# Side-chain replacements in a minibinder against aldehyde dehydrogenase

The target was an aldehyde dehydrogenase from Alcaligenaceae, possibly a single domain of it.

Target sequence: MAIFKVSARDGSVSLVIRARCISCARQIAVQRSPSTEVRLWRDPARSAVTLIENPEQYGYLREGRQGFIERIQHG

Starting binder: NLKISDFLSKKQIQRVINLIESRLKKGVSSYDIFFEVAEFVEEILGDPEEADRAMAALYDEVEEEYGPKNFNEFIKSMLAYLKERRNQ

Predicted starting complex, target first:
């Protein structure tokens, strides 16, 4: 598994997700977020998915099932 | 805008159809089928960012043609959509 950060491009919110791929991370983001955010998480123009290179330094574990870890509200 | 046929050949679309049908026959959940399709498209394209755009385009096209649906109906609509694109 990898740890992805799924970030709104407007900088308002990020999600931390354990997933196998970018599109898997987006689907988990959609399913664990309010329905008003579906377009945000599905659309690469509105949100970015980036790999967290050293997730253990933030306390995130690569081992485990695909799933939602954390929602980070900025601001 | 972008369509799944901008990313995948008809032969590659058929491979995705075969995957979905095989997993449906085995009773795999629609949630897990979507994950398998996403991983398979990334494997086919060899580029995670291109696969991200391809999967976004596929989702949008299916939803545009068949409307918003629960996820089980979405997977069936995606299968029907892919069969339609393969034949064009």
């Amino acid at each position: 598994m990898a740890i992805f950060k799924v970030s709104a491009r407007d900088g308002s919110v990020s999600l931390v997700i354990r997933a196998r791929c970018i599109s898997c991370a987006r689907q988990i983001a959609v399913q664990r977020s309010p329905s008003t955010e579906v377009r945000l998480w599905r659309d690469p123009a509105r949100s970015a998915v980036t790999l967290i290179e050293n997730p253990e330094q933030y306390g995130y574990l690569r081992e485990g099932r695909q799933g939602f870890i954390e929602r980070i509200q900025h601001g | 805008n972008l369509k799944i046929s901008d990313f995948l050949s008809k032969k590659q679309i058929q491979r995705v159809i075969n995957l979905i049908e095989s997993r449906l026959k085995k009773g795999v959940s629609s949630y897990d089928i979507f994950f398998e399709v996403a991983e398979f498209v990334e494997e086919i394209l060899g580029d995670p960012e291109e696969a991200d755009r391809a999967m976004a385009a596929l989702y949008d096209e299916v939803e545009e043609e068949y409307g918003p649906k629960n996820f089980n109906e979405f997977i069936k609509s995606m299968l029907a959509y892919l069969k339609e694109r393969r034949n064009q």

All structures and binding outcomes here were computed, and none was measured in an experiment.

Round 1. With A38F and F71T, the binder was predicted to bind far worse than its parent, the starting design. Binder Ala38 in helix 2 had just reached target Cys21, Ser23 and Cys24, while Phe71 in helix 4 had rested on target Gln27. The variant had no reliable pose. A ring may have been too large at position 38, or threonine too small at 71.

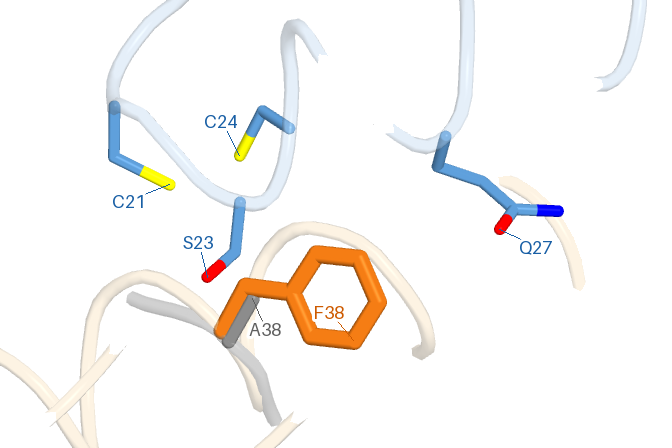
A38F near target Cys21, Ser23 and Cys24, with the old side chain in gray, the new one in orange and target residues in blue. In every panel, a dashed line is a polar contact in that particular model; the description keeps to bonds found in a majority of the models.

Round 2. Y31I and M55E gave a variant predicted to bind much worse. In the parent, Tyr31 in helix 2 hydrogen-bonded to target Gln31, and Met55 in helix 3 lay against target Ser23. The new complex could not be modelled confidently, but burying a charge in place of methionine was a plausible cost.

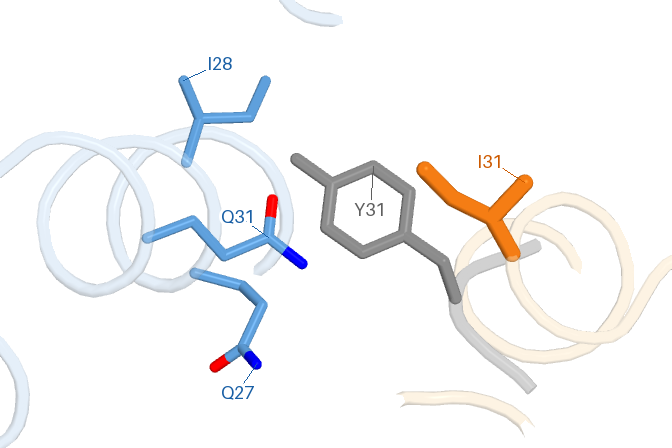
Y31I beside target Gln27, Ile28 and Gln31.

Round 3. Carrying A51R and F71N, the design was predicted to bind far worse. Binder Ala51 in helix 3 had grazed target Ser23, where a long arginine may not have fitted. Asparagine also removed the binder ring that had covered target Gln27. No dependable pose emerged to support either explanation.

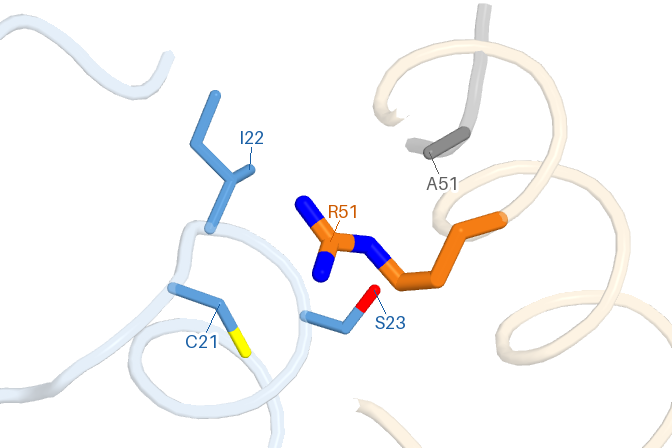
A51R with target Cys21, Ile22 and Ser23.

Round 4. The pair E39H and D52Y was predicted to bind much worse. Binder Glu39 in helix 2 had formed a salt bridge with target Arg20, and Asp52 in helix 3 had paired with target Arg26 while touching Ile22. The variant could not be placed with confidence, possibly because it had lost the negative charges that complemented these arginines.

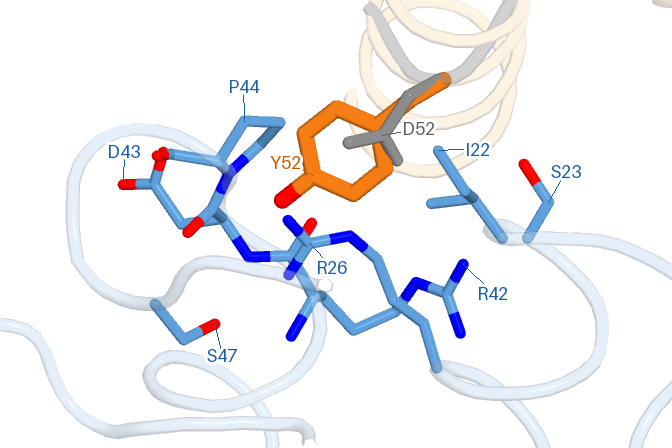
D52Y laid onto the parent's pose, near target Ile22, Arg26 and Pro44.

Round 5. After A56S and A80E, the binder was predicted to bind about as well as the parent, which was retained. Like alanine, Ser56 in helix 3 sat against target Pro44, and its hydroxyl added a hydrogen bond to the backbone of target Arg42. Binder Phe35 also gained contact with target Gln66, while position 80 in helix 4 had no steady partner in either form. The new bond may only have repaid the cost of taking the hydroxyl out of water.

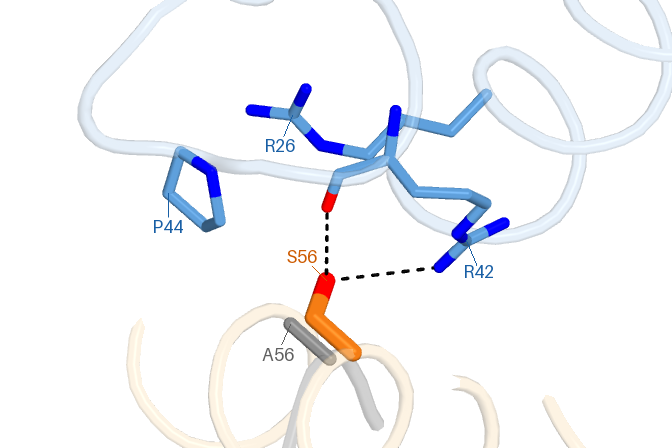
A56S with target Arg26, Arg42 and Pro44.

Round 6. F35D and R53W produced a design predicted to bind far better, and it became the parent. In binder helix 3, Arg53 had made no lasting contact, whereas Trp53 lay against target Pro44 and Ala45, and its neighbour Asp52 now reached that proline too. In helix 2, Phe35 had covered target Cys24, Gln27 and Ile28; Asp35 kept Cys24 and hydrogen-bonded to target Gln66. A broad ring suits a proline surface, and a more negative binder may have suited this arginine-rich site, but neither replacement was tested alone.

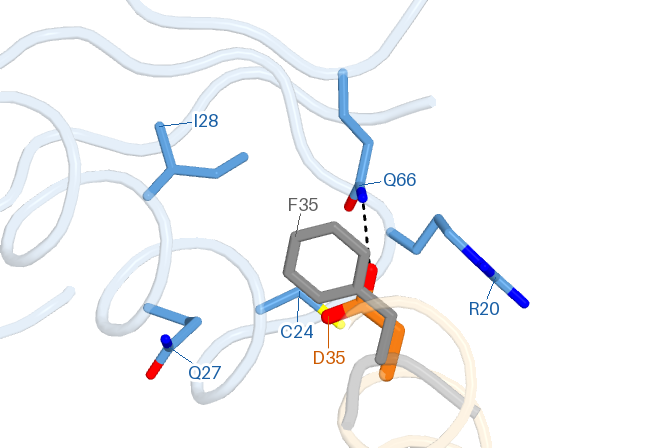
F35D among target Arg20, Cys24, Gln27, Ile28 and Gln66.

Round 7. F34L with D35K was predicted to bind much worse than the new parent. Binder Phe34 in helix 2 had leaned on target Gln27, and Asp35 had bonded to target Gln66. Leucine offered less surface, and lysine may have been repelled by nearby target Arg20, though the variant gave no trustworthy pose.

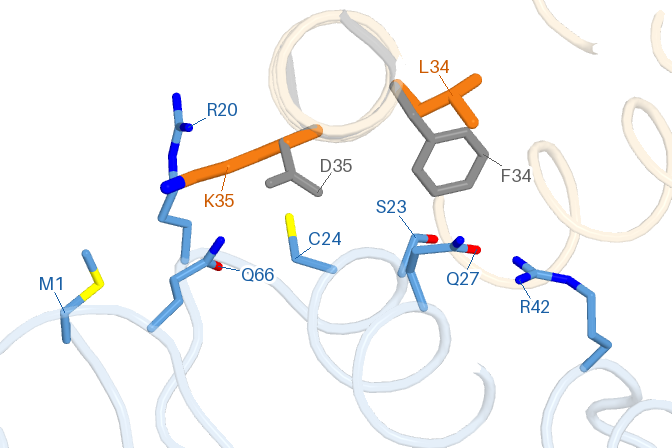
D35K and F34L laid onto the parent's pose, near target Arg20, Cys24, Gln27 and Gln66.

Round 8. The variant with Y31H and D60M was predicted to bind far worse. Binder Tyr31 had rested against target Gln31, a contact that histidine did not maintain. Position 60 in helix 3 had no stable target partner before or after. Losing an acid near a positive surface may have mattered, but the contacts explained little of so large a drop.

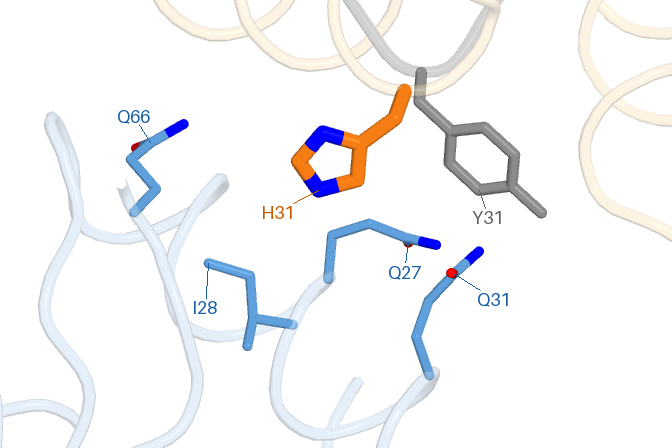
Y31H with target Gln27, Ile28, Gln31 and Gln66.

Round 9. With A38T and D52G in place, the binder was predicted to bind much worse, and its pose was uncertain. Glycine removed the Asp52 side chain, which had touched target Ile22 and Pro44 and formed a salt bridge with Arg26. Glycine also tends to loosen helices, and the branched threonine may have crowded the space around target Cys21, Ser23 and Cys24.

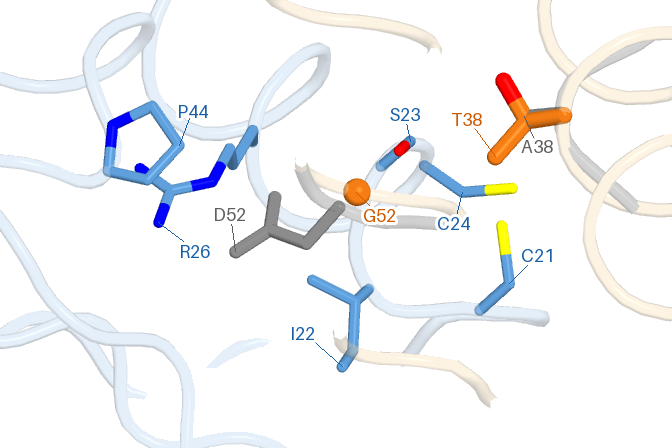
D52G and A38T laid onto the parent's pose, near target Cys21, Ile22, Cys24 and Arg26.

Round 10. Y31L and F71Y yielded a design predicted to bind worse. Binder Tyr71 kept the ring contact with target Gln27 and added hydrogen bonds to it and to Gln31, but Leu31 only brushed target Gln31, where tyrosine had packed. Salt bridges also appeared from binder Asp35 to target Arg20 and from binder Glu63 to target Arg42. Extra polar contacts thus did not guarantee a better prediction.

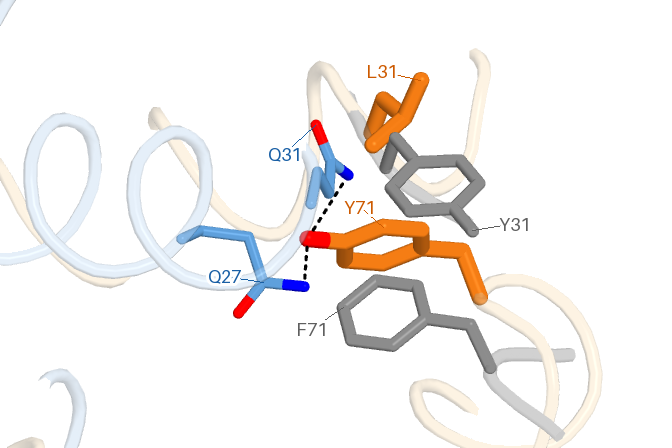
F71Y and Y31L beside target Gln27 and Gln31.

Round 11. Following S5T and S22E, the design was predicted to bind far worse. Binder position 5 lay in a loop and position 22 in helix 1, and neither engaged the target steadily before or after. The contacts did not explain the result; an effect on the binder's own fold was one possibility.

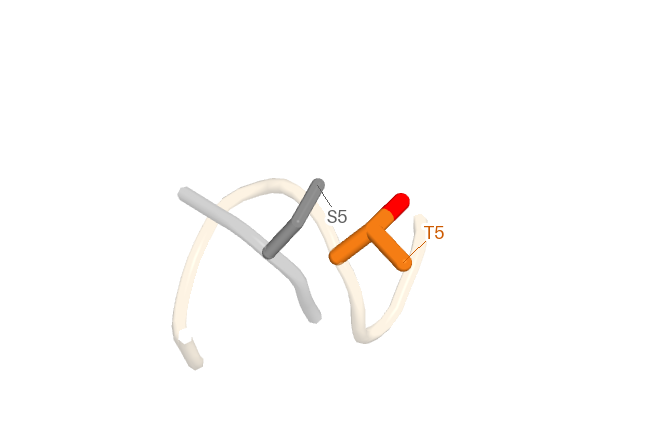
S5T, with no target residue close enough to be drawn.

Round 12. The combination of Y31I and D35H was predicted to bind better and became the parent. Binder His35 kept aspartate's contact with target Cys24 and its hydrogen bond to Gln66, while adding packing against target Gln27 and Ile28 and a hydrogen bond to Gln27. Histidine seemed to unite the flat surface of phenylalanine with the polarity of aspartate. Binder Ile31 only skimmed target Gln27 and Gln31, giving up tyrosine's packing, so the contacts pointed to position 35 without isolating it.

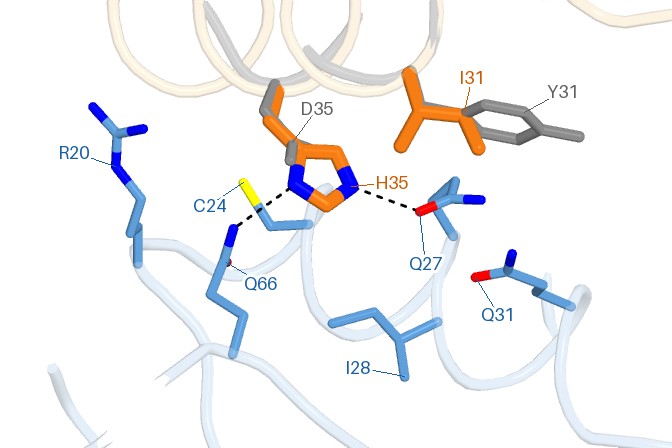
D35H and Y31I with target Cys24, Gln27, Ile28, Gln31 and Gln66.

Round 13. E42R together with D52G was predicted to bind far worse than this parent. Binder Glu42 in helix 2 had been only lightly in touch with target Cys21 and Ile22, whereas Asp52 had been seated against target Ile22, Arg26 and Pro44. No reliable complex was obtained. Losing the salt bridge to Arg26 was again a likely cause, although the added positive charge could also have hurt.

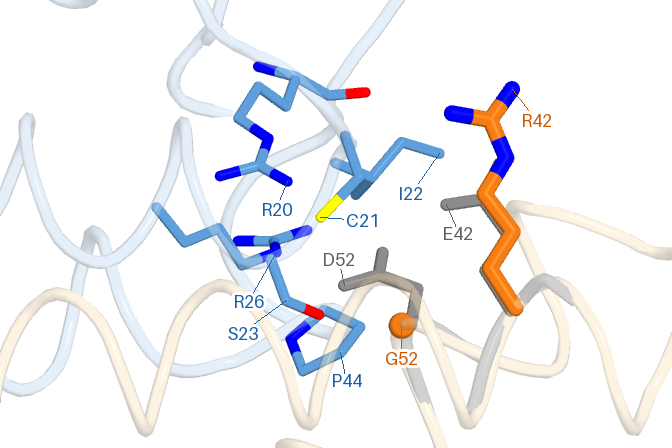
D52G and E42R laid onto the parent's pose, near target Cys21, Ile22, Arg26 and Pro44.

Round 14. A binder bearing D60N and E63F was predicted to bind much worse. In this parent, Asp60 and Glu63 in helix 3 formed salt bridges with target Arg42. Neutral Asn60 merely grazed target Arg39, and Phe63 found no steady partner. Binder His35 also lost its hydrogen bond to target Gln27, and Asp52 its contact with target Pro44, suggesting that the acids had helped to seat the wider interface.

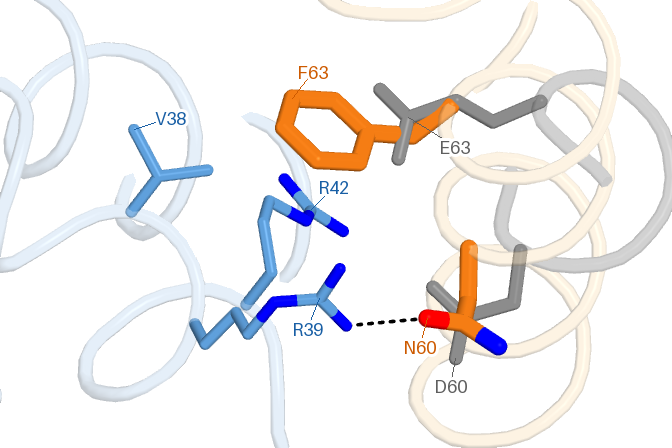
E63F and D60N near target Val38, Arg39 and Arg42.

Round 15. H35D and A56S made a variant that was predicted to bind far worse. Binder Asp35 touched target Arg20 and Cys24 and still bonded to Gln66, but lacked histidine's hold on Gln27 and Ile28. Binder Ser56 again bonded to the backbone of target Arg42. Since A56S had been part of a neutral pair in round 5, losing histidine was the likelier cause.

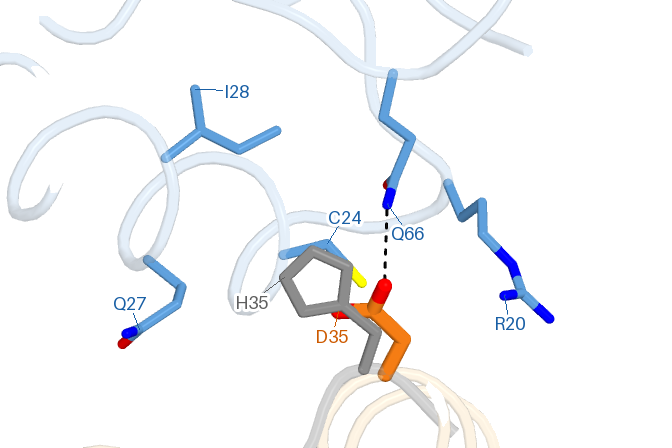
H35D among target Arg20, Cys24, Gln27, Ile28 and Gln66.

Round 16. With D60L and F71R, the design was predicted to bind much worse. Binder Leu60 lay against target Arg39 and Arg42 but could not replace aspartate's salt bridge, and Arg71 failed to keep phenylalanine's contact with target Gln27. Binder His35 lost its bond to target Gln27 and its packing on Ile28, while Asp52 slipped from target Pro44. Nonpolar contact with the arginines apparently did not offset these losses.

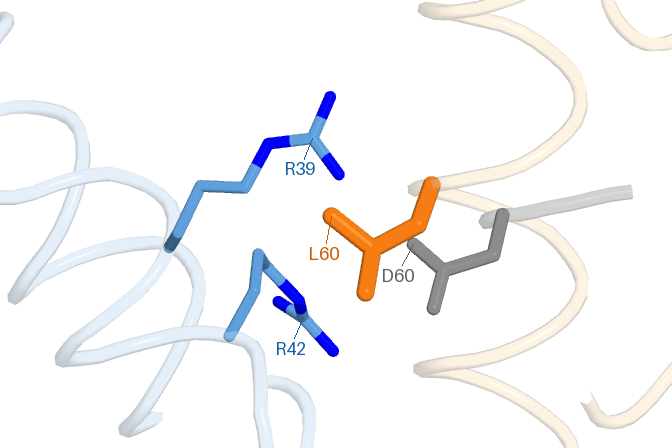
D60L beside target Arg39 and Arg42.

Round 17. The H35Y and E39Y variant was predicted to bind worse. Binder Tyr35 covered target Cys24, Gln27, Ile28 and Gln66 without histidine's hydrogen bonds. Likewise, Tyr39 stayed against target Arg20 without glutamate's salt bridge. Packing survived in both places, which suggested that the polar interactions had added something beyond shape.

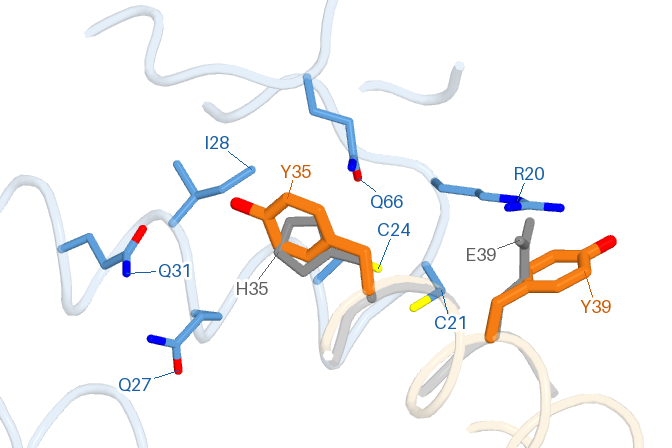
H35Y and E39Y with target Arg20, Cys24, Gln27, Ile28 and Gln66.

Round 18. Y59E and D60S led to a design predicted to bind far worse, with no dependable pose. In binder helix 3, Tyr59 had lain against target Arg42 while Asp60 paired with its charge. An acid at position 59 apparently could not stand in for that arrangement of ring and carboxylate.

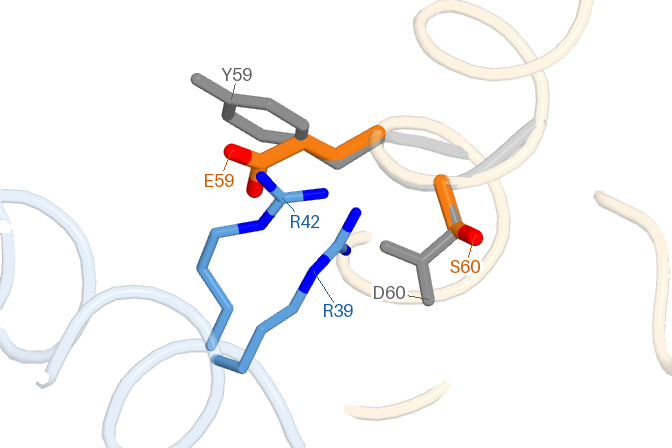
Y59E and D60S laid onto the parent's pose, near target Arg39 and Arg42.

Round 19. After I31Q and A51K, the binder was predicted to bind much worse and could not be placed confidently. Its Ile31 had only skimmed target Gln27 and Gln31, and its Ala51 target Ser23, so little direct contact was at stake. As in round 3, a long positive side chain at position 51 may have lacked room, though neither round tested that alone.

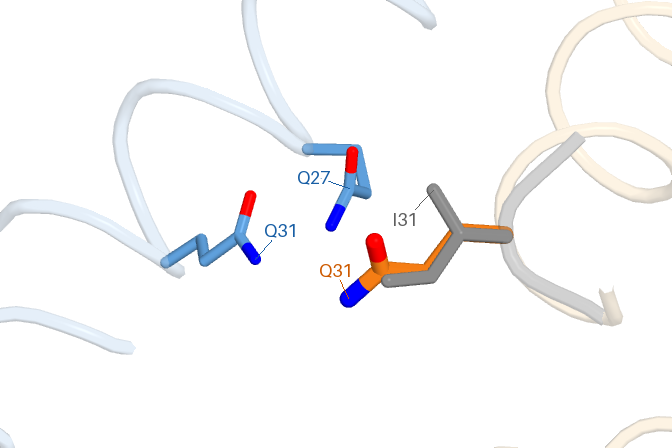
I31Q laid onto the parent's pose, near target Gln27 and Gln31.

The best design overall came from round 12. It differed from the start by Y31I, F35H and R53W, had a confidently modelled interface, and was predicted to bind far better than the starting binder.

Final binder: NLKISDFLSKKQIQRVINLIESRLKKGVSSIDIFHEVAEFVEEILGDPEEADWAMAALYDEVEEEYGPKNFNEFIKSMLAYLKERRNQ

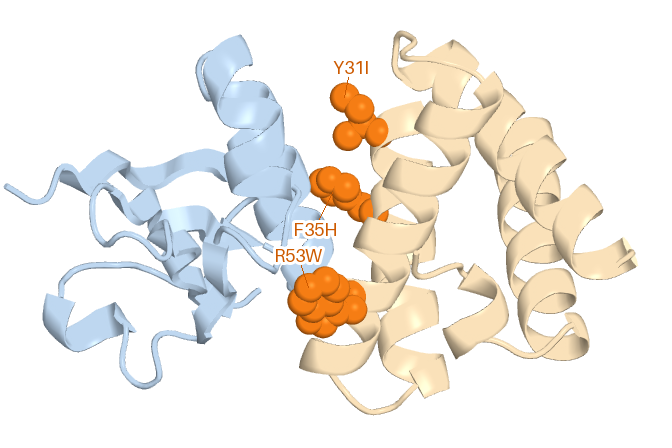
The whole final complex, with the target in pale blue, the binder in pale orange and the side chains that differ from the start as orange spheres.

The predictions favored a binder that met the target's arginines with acids: Glu39 for target Arg20, Asp52 for target Arg26, and Asp60 and Glu63 for target Arg42. At binder position 35 they favored histidine, a compact polar ring that could lie on target Cys24, Gln27 and Ile28 while hydrogen-bonding to Gln27 and Gln66. Large aromatic or nonpolar binder residues supplied most of the remaining surface, with Trp53 on target Pro44 and Ala45, Phe34 and Phe71 on target Gln27, Tyr59 on target Arg42, and Met55 on target Ser23. Alanine was favored at binder positions 38 and 51 and was sufficient at 56, while position 31 did not need a ring when His35 was present.

Because replacements came in pairs, these preferences for individual positions remained inferences. The predictions disfavored variants that removed the interface acids, brought lysine or arginine toward this positive site, enlarged the alanines facing target Ser23, or gave up the binder's rings at positions 34, 59 and 71.